A nanobody against an Imm40 family immunity protein

The nanobody covers a stretch of beta strands and a neighbouring helical surface on its target, an Imm40 family immunity protein from Bacteroidales. Every structure and every effect on binding described here comes from computation, not experiment.

Target sequence, possibly one domain of the protein: AYLQNRSFTKYHKSCPSKSETLRIAEEYYNSNIPILGGDVYFFNNGNIKPTYDNWYCNRNNSETSYEYVARSYQVACDYIKKYPDNANIFFSIVKGHIDE

Starting nanobody: QVQLQESGGGLVQAGGSLRLSCAASGRTSSIAIMAWFRQTPGKEREFVAAISWAGGTTLYADSVKGRLTISRGNAKNTVSLQMNVLKPDDTAVYYCAAMLRRRSGGFDYWGQGTQVTVSS

Structure prediction before any mutation:
Amino acid sequence: AYLQNRSFTKYHKSCPSKSETLRIAEEYYNSNIPILGGDVYFFNNGNIKPTYDNWYCNRNNSETSYEYVARSYQVACDYIKKYPDNANIFFSIVKGHIDE
Amino acid sequence: QVQLQESGGGLVQAGGSLRLSCAASGRTSSIAIMAWFRQTPGKEREFVAAISWAGGTTLYADSVKGRLTISRGNAKNTVSLQMNVLKPDDTAVYYCAAMLRRRSGGFDYWGQGTQVTVSS
């Protein structure tokens, strides 16, 4: 038994924004782009409002850019995966950039 | 702020297509969500579609699912609304709107609108 085809499929069913945002986060990671943080929004009946739930990931003084990119990706994934499932929420993540 | 400019509206026959574009300028790094709304005379403004600025999440009104597609545009700081299989009921003024990160919590910036007219 393996998690293949299962870990992100669950999020599709109950909260489509989780799977969509995790894909974008992975694209940023693969492109060596750190994720500075993100915000959570509520969507209901055509109304979009912030929940004011958010996270951030500042670079530590001792980190290389590679280490920061990897940690910021993990922090984002952890936050998104742990957020309570709700079909009416979605995430907006903020990318950074790295000059070496 | 942010300034928004719509383009691409016009007259089209039912079943046809149009592509709307919205160019954002000013402090665009503060944008969190871009959206399209539309309004017909005598009705309240109606949500059409939204996209997170990063492009990872899109939302649609049920009335437009499968026919309209919101995306980040090819040019920097743009979003597009591809409109296919247009119906007379899609006739409206289409507005682009922006919600900024950690501000009032609403769409504070709006374009002037672009008219879409779908003839039967």
């Amino acid at each position: 038994a393996y998690l293949q085809n299962r870990s992100f499929t669950k999020y599709h069913k109950s909260c489509p924004s989780k799977s969509e945002t995790l894909r974008i986060a992975e694209e940023y990671y693969n492109s060596n782009i750190p994720i500075l943080g993100g915000d959570v929004y509520f969507f209901n009946n055509g109304n979009i409002k912030p929940t004011y739930d958010n996270w951030y990931c500042n670079r530590n003084n001792s980190e290389t850019s590679y280490e920061y990119v990897a940690r910021s990706y993990q922090v984002a994934c952890d936050y998104i995966k742990k957020y309570p499932d709700n079909a009416n929420i979605f995430f907006s993540i903020v990318k950074g950039h790295i000059d070496e | 702020q942010v300034q928004l400019q719509e383009s691409g509206g016009g007259l089209v026959q039912a079943g046809g297509s149009l592509r709307l574009s919205c160019a954002a300028s000013g402090r665009t790094s503060s944008i969190a969500i871009m959206a399209w709304f539309r309004q017909t005379p005598g009705k309240e403004r109606e949500f059409v579609a939204a996209i997170s600025w990063a492009g990872g999440t899109t939302l649609y009104a049920d009335s437009v699912k499968g026919r309209l597609t919101i995306s980040r545009g090819n040019a920097k700081n743009t979003v597009s609304l591809q409109m296919n299989v247009l119906k007379p009921d899609d006739t409206a003024v289409y507005y682009c709107a922006a919600m900024l990160r950690r501000r009032s919590g609403g769409f504070d910036y709006w374009g002037q609108g672009t008219q879409v007219t779908v003839s039967s």

Residues are numbered sequentially along each chain, without an antibody numbering scheme. At the start, the binder's Ile33, Phe47, Leu59, Met99 and Phe107 gather around the target's Ile48, with target Tyr41, Phe43 and Phe90 completing a hydrophobic patch. Binder Thr57 hydrogen bonds to the target's helical Ser17 and Thr21, while binder Arg101 and Arg102 form salt bridges with target Asp39. Each step mutates the baseline, the best design so far.

Step 1 is A32N/G106D, and its predicted effect on binding, judged against the baseline, is an improvement. In CDR1, Ala32 offers only a backbone hydrogen bond to target Ser92. Asn32 keeps it, and its amide adds hydrogen bonds to target Asp39, Tyr41 and Ser92. Binder Thr57 also gains a bond to target Glu20. Position 106 in CDR3 has no stable contact as either Gly or Asp. The amide is the visible gain, but the two mutations are not separated. Both carry forward.

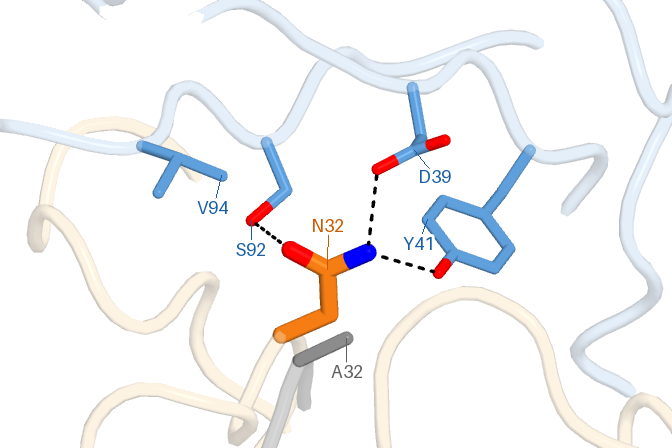
A32N beside target Asp39, Tyr41 and Ser92, with the old side chain gray, the new one orange and target residues blue. Throughout, dashed lines are the polar contacts of just the one model drawn; the text counts only contacts that most of the models share.

Step 2, T57F/M99I, has a detrimental predicted effect on affinity. Phe57 in CDR2 lies against target Phe90 and Phe91 but has no hydroxyl to keep the threonine's bonds to Ser17 and Glu20. In CDR3, Ile99 holds target Tyr41 but loses Ile48, which the longer methionine reaches. Binder Ile33 also leaves target Phe90. The added aromatic contact apparently does not cover these losses, and the baseline stays.

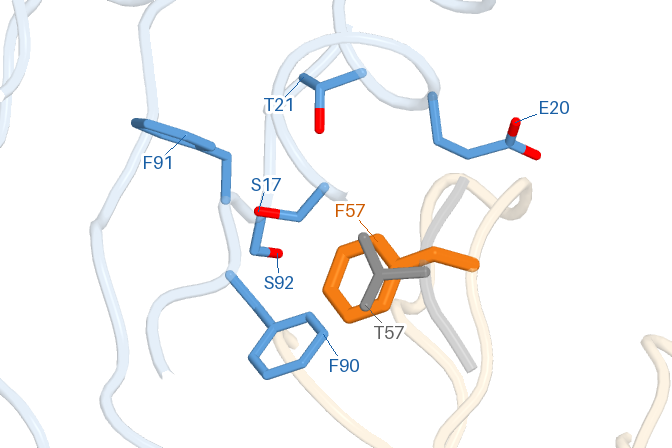
T57F with target Ser17, Glu20, Phe90 and Phe91.

When L59V/G105Y is applied in step 3, contact with the target should weaken. Leu59 in CDR2 spans target Phe43, Ile48 and Phe90, and the shorter valine misses Ile48. Tyr105 replaces a CDR3 glycine that only grazes the target, adding a hydrogen bond to target Asp39 and contact with Tyr41, Pro50 and Tyr52. Binder Thr57 loses its bond to target Glu20. Filling the hydrophobic patch may matter more than extending its rim. Neither mutation is kept.

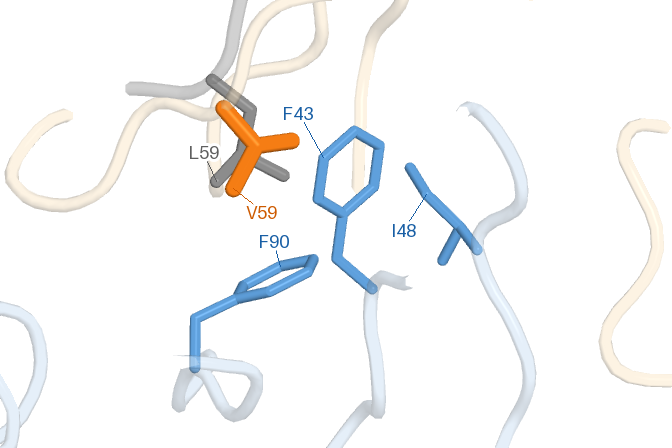
L59V with target Phe43, Ile48 and Phe90.

Step 4 compares S52T/A54S with the baseline, and the better predicted binder is the variant. Both positions are in CDR2. Ser52 touches target Ser92, and threonine, with one more methyl group, also reaches Phe90. Position 54 only brushes target Ile24, Tyr28 and Ile93 as either Ala or Ser. Binder Arg101 loses some contact with target Asp39. A snugger fit at 52 is a plausible, though not isolated, source of the gain. This variant becomes the baseline.

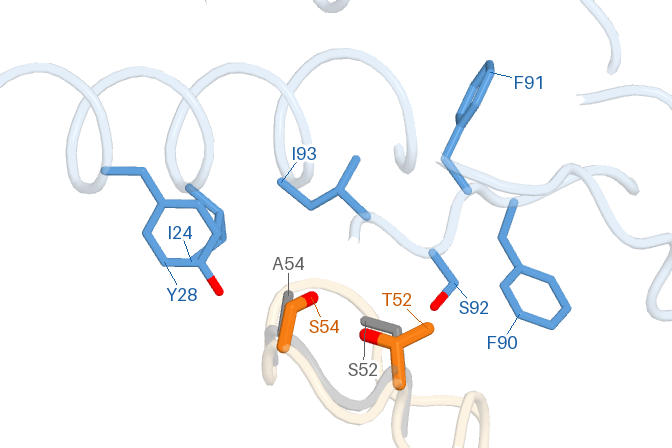
S52T/A54S among target Ile24, Tyr28, Phe90, Ser92 and Ile93.

Where G56F/T57I is made, in step 5, predicted affinity slips. Phe56 gives CDR2 a contact with target Ile24, which glycine hardly reaches. Ile57 rests against target Glu20 and Phe90 but gives up the hydrogen bonds to Ser17 and Glu20. As with Phe57, a nonpolar side chain now faces polar groups on the helix, which suggests that the hydroxyl is useful. The baseline is retained.

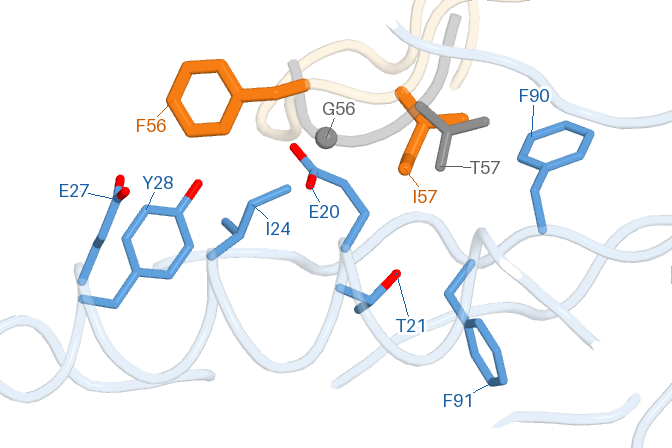
G56F/T57I with target Glu20, Ile24 and Phe90.

Step 6 makes L59S/D106V, and the computed effect on binding is a large reduction. The variant cannot be placed reliably on the target, so its contacts are unknown. Serine removes the hydrocarbon that Leu59 sets against target Phe43, Ile48 and Phe90, whereas binder Asp106 has no lasting contact in this baseline. That points toward position 59 without clearing 106. Both mutations are dropped.

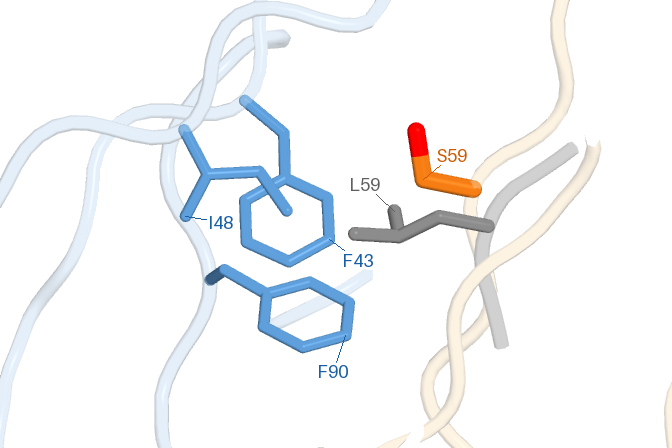
L59S with target Phe43, Ile48 and Phe90.

In step 7, the expected effect of T52I/G105S on affinity is strongly detrimental. Ile52 meets target Phe90 and Ser92 just as threonine does, and Ser105, like glycine, skims target Pro50 and Tyr52. The differences lie elsewhere. Binder Ser54 gains a hydrogen bond to the backbone of target Ile93, but Asn32 loses its backbone bond to target Ser92, and Thr57 loses target Glu20 and Phe90. The bulkier isoleucine may nudge neighbouring residues out of place. The baseline stands.

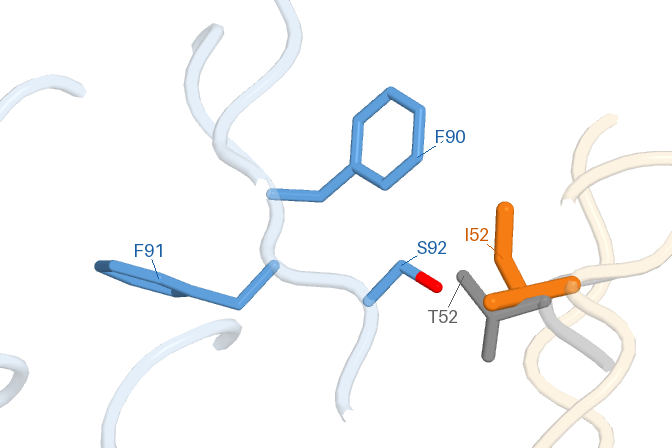
T52I with target Phe90, Phe91 and Ser92.

With G55F/L100V applied in step 8, contact with the target should persist essentially unchanged. Gly55 in CDR2 has no regular partner, and phenylalanine only just reaches target Ile24. Leu100 in CDR3 grazes target Tyr41, and valine loses even that. Both positions appear peripheral, and neither mutation is adopted.

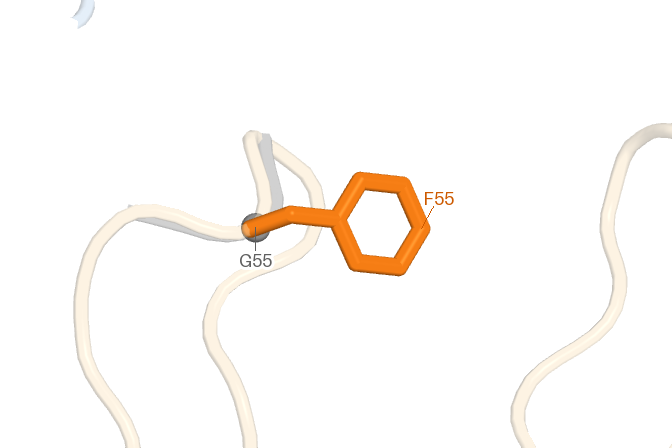
G55F, with no target residue close enough to be drawn.

Between the baseline and the L59S/G105Y variant of step 9, the better predicted binder is the baseline, by a wide margin. Ser59 keeps target Phe43 but loses Ile48 and Phe90. Tyr105 settles against target Tyr41, Ile48 and Pro50, and binder Phe47, Ala50 and Thr57 pick up contacts. However, binder Ile33 loses target Ile48, and Asn32 loses its bond to target Asp39 and its backbone bond to Ser92. Tyr105 again fails to offset a smaller residue at 59, although its effect alone is unknown. The variant is set aside.

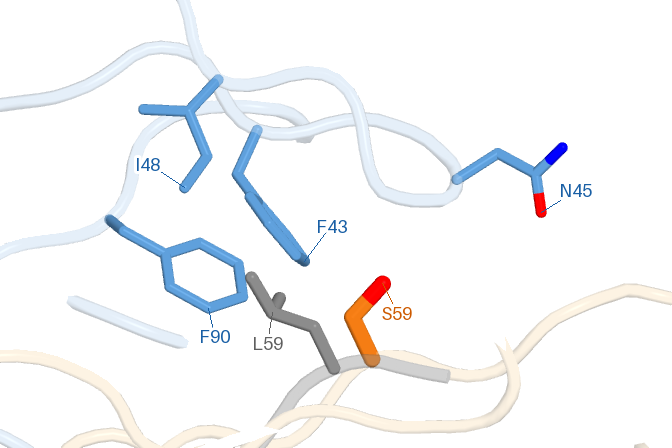
L59S with target Phe43, Asn45, Ile48 and Phe90.

Step 10 introduces I33R/S54R, and modelled affinity falls steeply. No trustworthy arrangement of the complex emerges. Ile33 in CDR1 normally sits among target Tyr41, Ile48 and Phe90, where burying a charge would probably be costly. Arg54 puts a long cation where serine lightly touches target Ile24, Tyr28 and Ile93. Either could be responsible, and neither is kept.

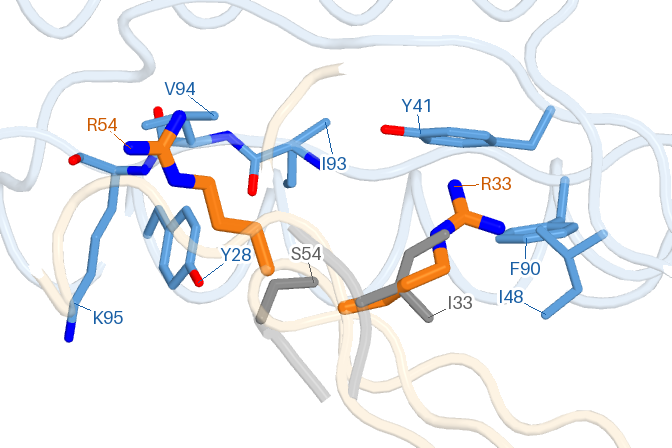
I33R/S54R laid onto the earlier design's pose, with target Tyr28, Tyr41, Ile48, Phe90 and Ile93.

The predicted effect of T52R/R102Y, step 11, is a large reduction in binding relative to the baseline. Its binding geometry is also uncertain. Arginine may be too large for the spot that Thr52 occupies against target Phe90 and Ser92. Arg102 in CDR3 only brushes target Trp55 in this baseline, but tyrosine removes a positive charge that pairs with target Asp39 in the starting design. The baseline is unchanged.

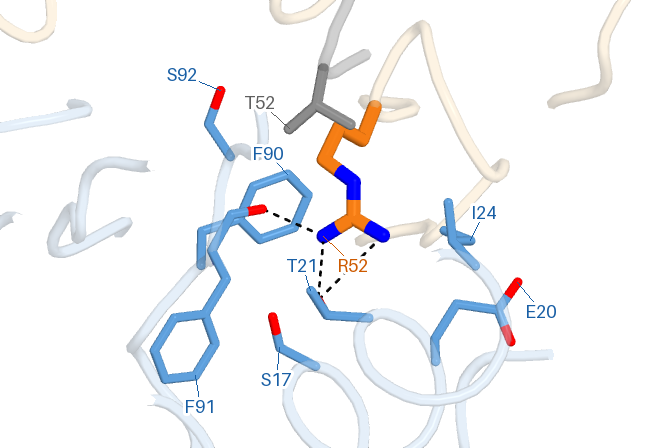
T52R with target Glu20, Ile24, Phe90 and Ser92.

For step 12, T52I/M99W, the computed effect on affinity is heavily detrimental. Trp99 extends from target Tyr41, the methionine's partner in this baseline, to Ile48, Lys49 and Pro50. Ile52 keeps target Ser92 but loses Phe90, which binder Ile33 also leaves. As in step 7, binder Ser54 bonds to the backbone of target Ile93 while Asn32 loses its backbone bond to target Ser92. The repeat suggests that Ile52 shifts the fit, though tryptophan may contribute. Both are discarded.

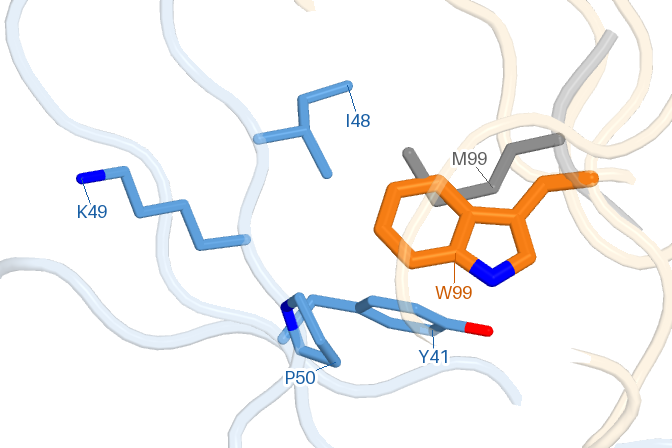
M99W with target Tyr41, Ile48, Lys49 and Pro50.

When step 13 applies N32A/S54D, contact with the target should strengthen. Returning to Ala32 gives up the side-chain bonds to target Asp39, Tyr41 and Ser92 but preserves the backbone bond to Ser92. Asp54 lies against target Ile24 and Ile93 and hydrogen bonds to the Ile93 backbone, whose NH is a natural partner for a carboxylate. Binder Arg101 loses its salt bridge with target Asp39, while Arg102 moves against Asp39 and Asn54 and bonds to the backbone of target Gly38. The amide at 32 thus appears dispensable alongside Asp54, although the credit cannot be divided. Both mutations enter the baseline.

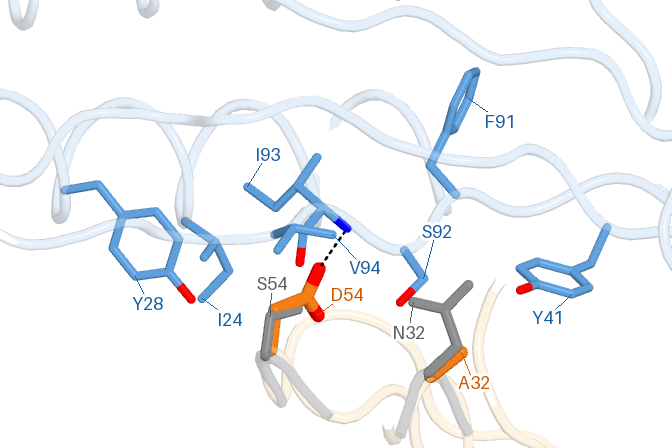
N32A/S54D with target Ile24, Tyr41, Ser92 and Ile93.

In step 14, the G56Y/L59N variant meets the baseline, and the baseline is predicted to be much the better binder. Tyr56 gains contact with target Glu20 and Ile24, but polar Asn59 retains only Phe43 of the leucine's partners. Binder Ser104 gains a backbone bond to target Tyr52, while Ala32 loses its bond to target Ser92 and Asp54 loses both Ile24 and the Ile93 backbone bond. The ring may crowd Asp54 while asparagine underfills the hydrophobic patch. Neither carries forward.

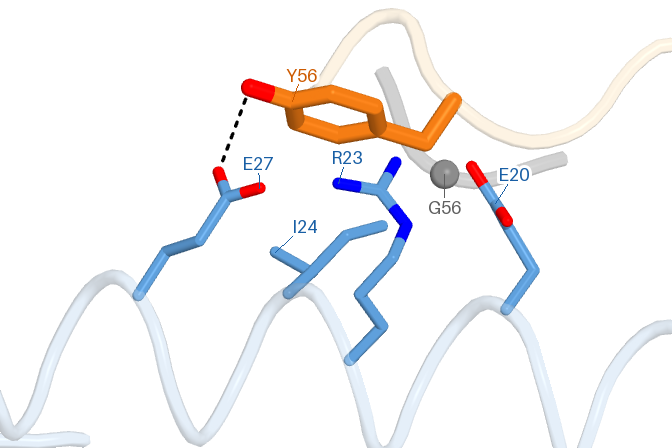
G56Y with target Glu20, Arg23 and Ile24.

Where D54Y/S104D is made, in step 15, expected affinity drops sharply. Tyr54 lies against target Val94 and Lys95, abandoning Ile24 and the Ile93 backbone bond. Position 104 in CDR3 stays at the fringe, near target Tyr52, as either Ser or Asp. Binder Gly55 gains a backbone bond to target Tyr28, but Thr57 loses its bond to target Ser17, and Arg102 loses contact with Gly38 and Asp39. The ring seems too large for the aspartate's niche. The baseline holds.

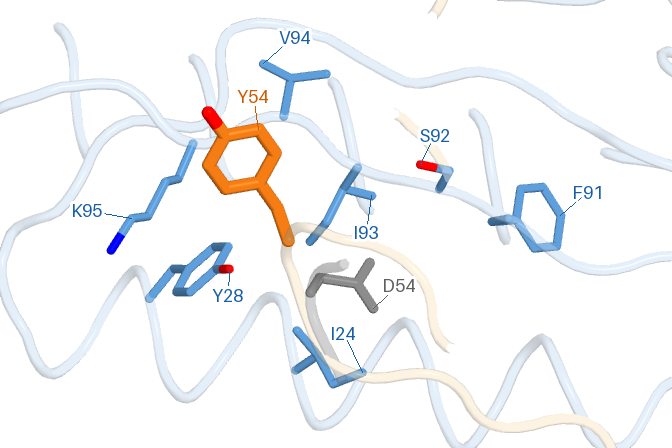
D54Y with target Ile24, Ile93, Val94 and Lys95.

Step 16 is A50Q/L59W, whose predicted effect on binding is a large reduction. The model offers no dependable placement, so any explanation is tentative. Ala50 in CDR2 just reaches target Ile48, and Leu59 already fits against Phe43, Ile48 and Phe90. Enlarging both may overfill that space, and both are rejected.

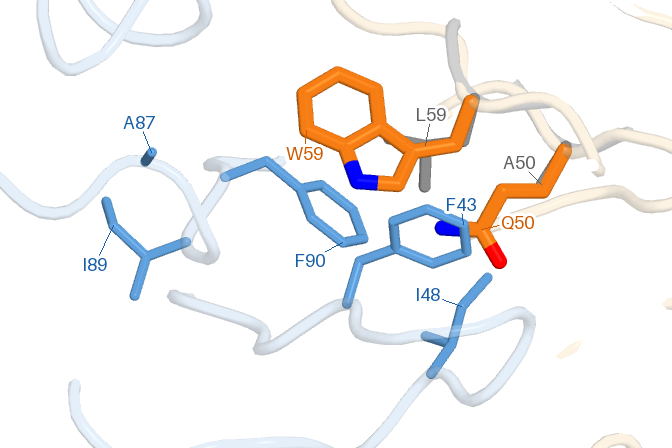
A50Q/L59W laid onto the earlier design's pose, with target Phe43, Ile48 and Phe90.

The best design overall comes from step 13. It differs from the start by S52T/A54D/G106D, is predicted to bind far better, and has a confidently modelled interface. In that model, binder Asp106 forms a salt bridge with target Lys49, a contact not seen when it is first introduced.

Final nanobody: QVQLQESGGGLVQAGGSLRLSCAASGRTSSIAIMAWFRQTPGKEREFVAAITWDGGTTLYADSVKGRLTISRGNAKNTVSLQMNVLKPDDTAVYYCAAMLRRRSGDFDYWGQGTQVTVSS

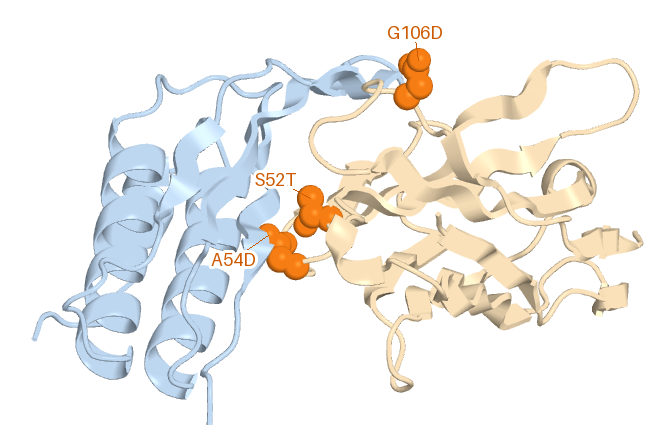
The whole final complex, with the target pale blue, the binder pale orange and side chains that differ from the start as orange spheres.

The predictions favor a binder that covers the target's Tyr41, Phe43, Ile48 and Phe90 with well-fitted hydrophobic side chains: Ile33, Phe47, Leu59, Met99 and Phe107. Around that core they favor compact polar residues, with Thr52 against target Phe90 and Ser92, Asp54 at the backbone of target Ile93, and the Thr57 hydroxyl toward target Ser17. Alanine suffices at 32, where the binder's backbone bonds to target Ser92. Complementary charges finish the edge, with binder Arg101 and Arg102 near target Asp39 and binder Asp106 near target Lys49.

Because the mutations come in pairs, the cautions are inferences. The predictions disfavor smaller, polar or much larger replacements for Leu59, a charge at 33, anything bulkier than threonine at 52, large side chains at 54, and loss of the hydroxyl at 57. Aromatic rings at binder positions 56, 99 and 105 add contacts, but only in variants predicted to bind worse, so this target appears to reward an undisturbed fit over extra contact area.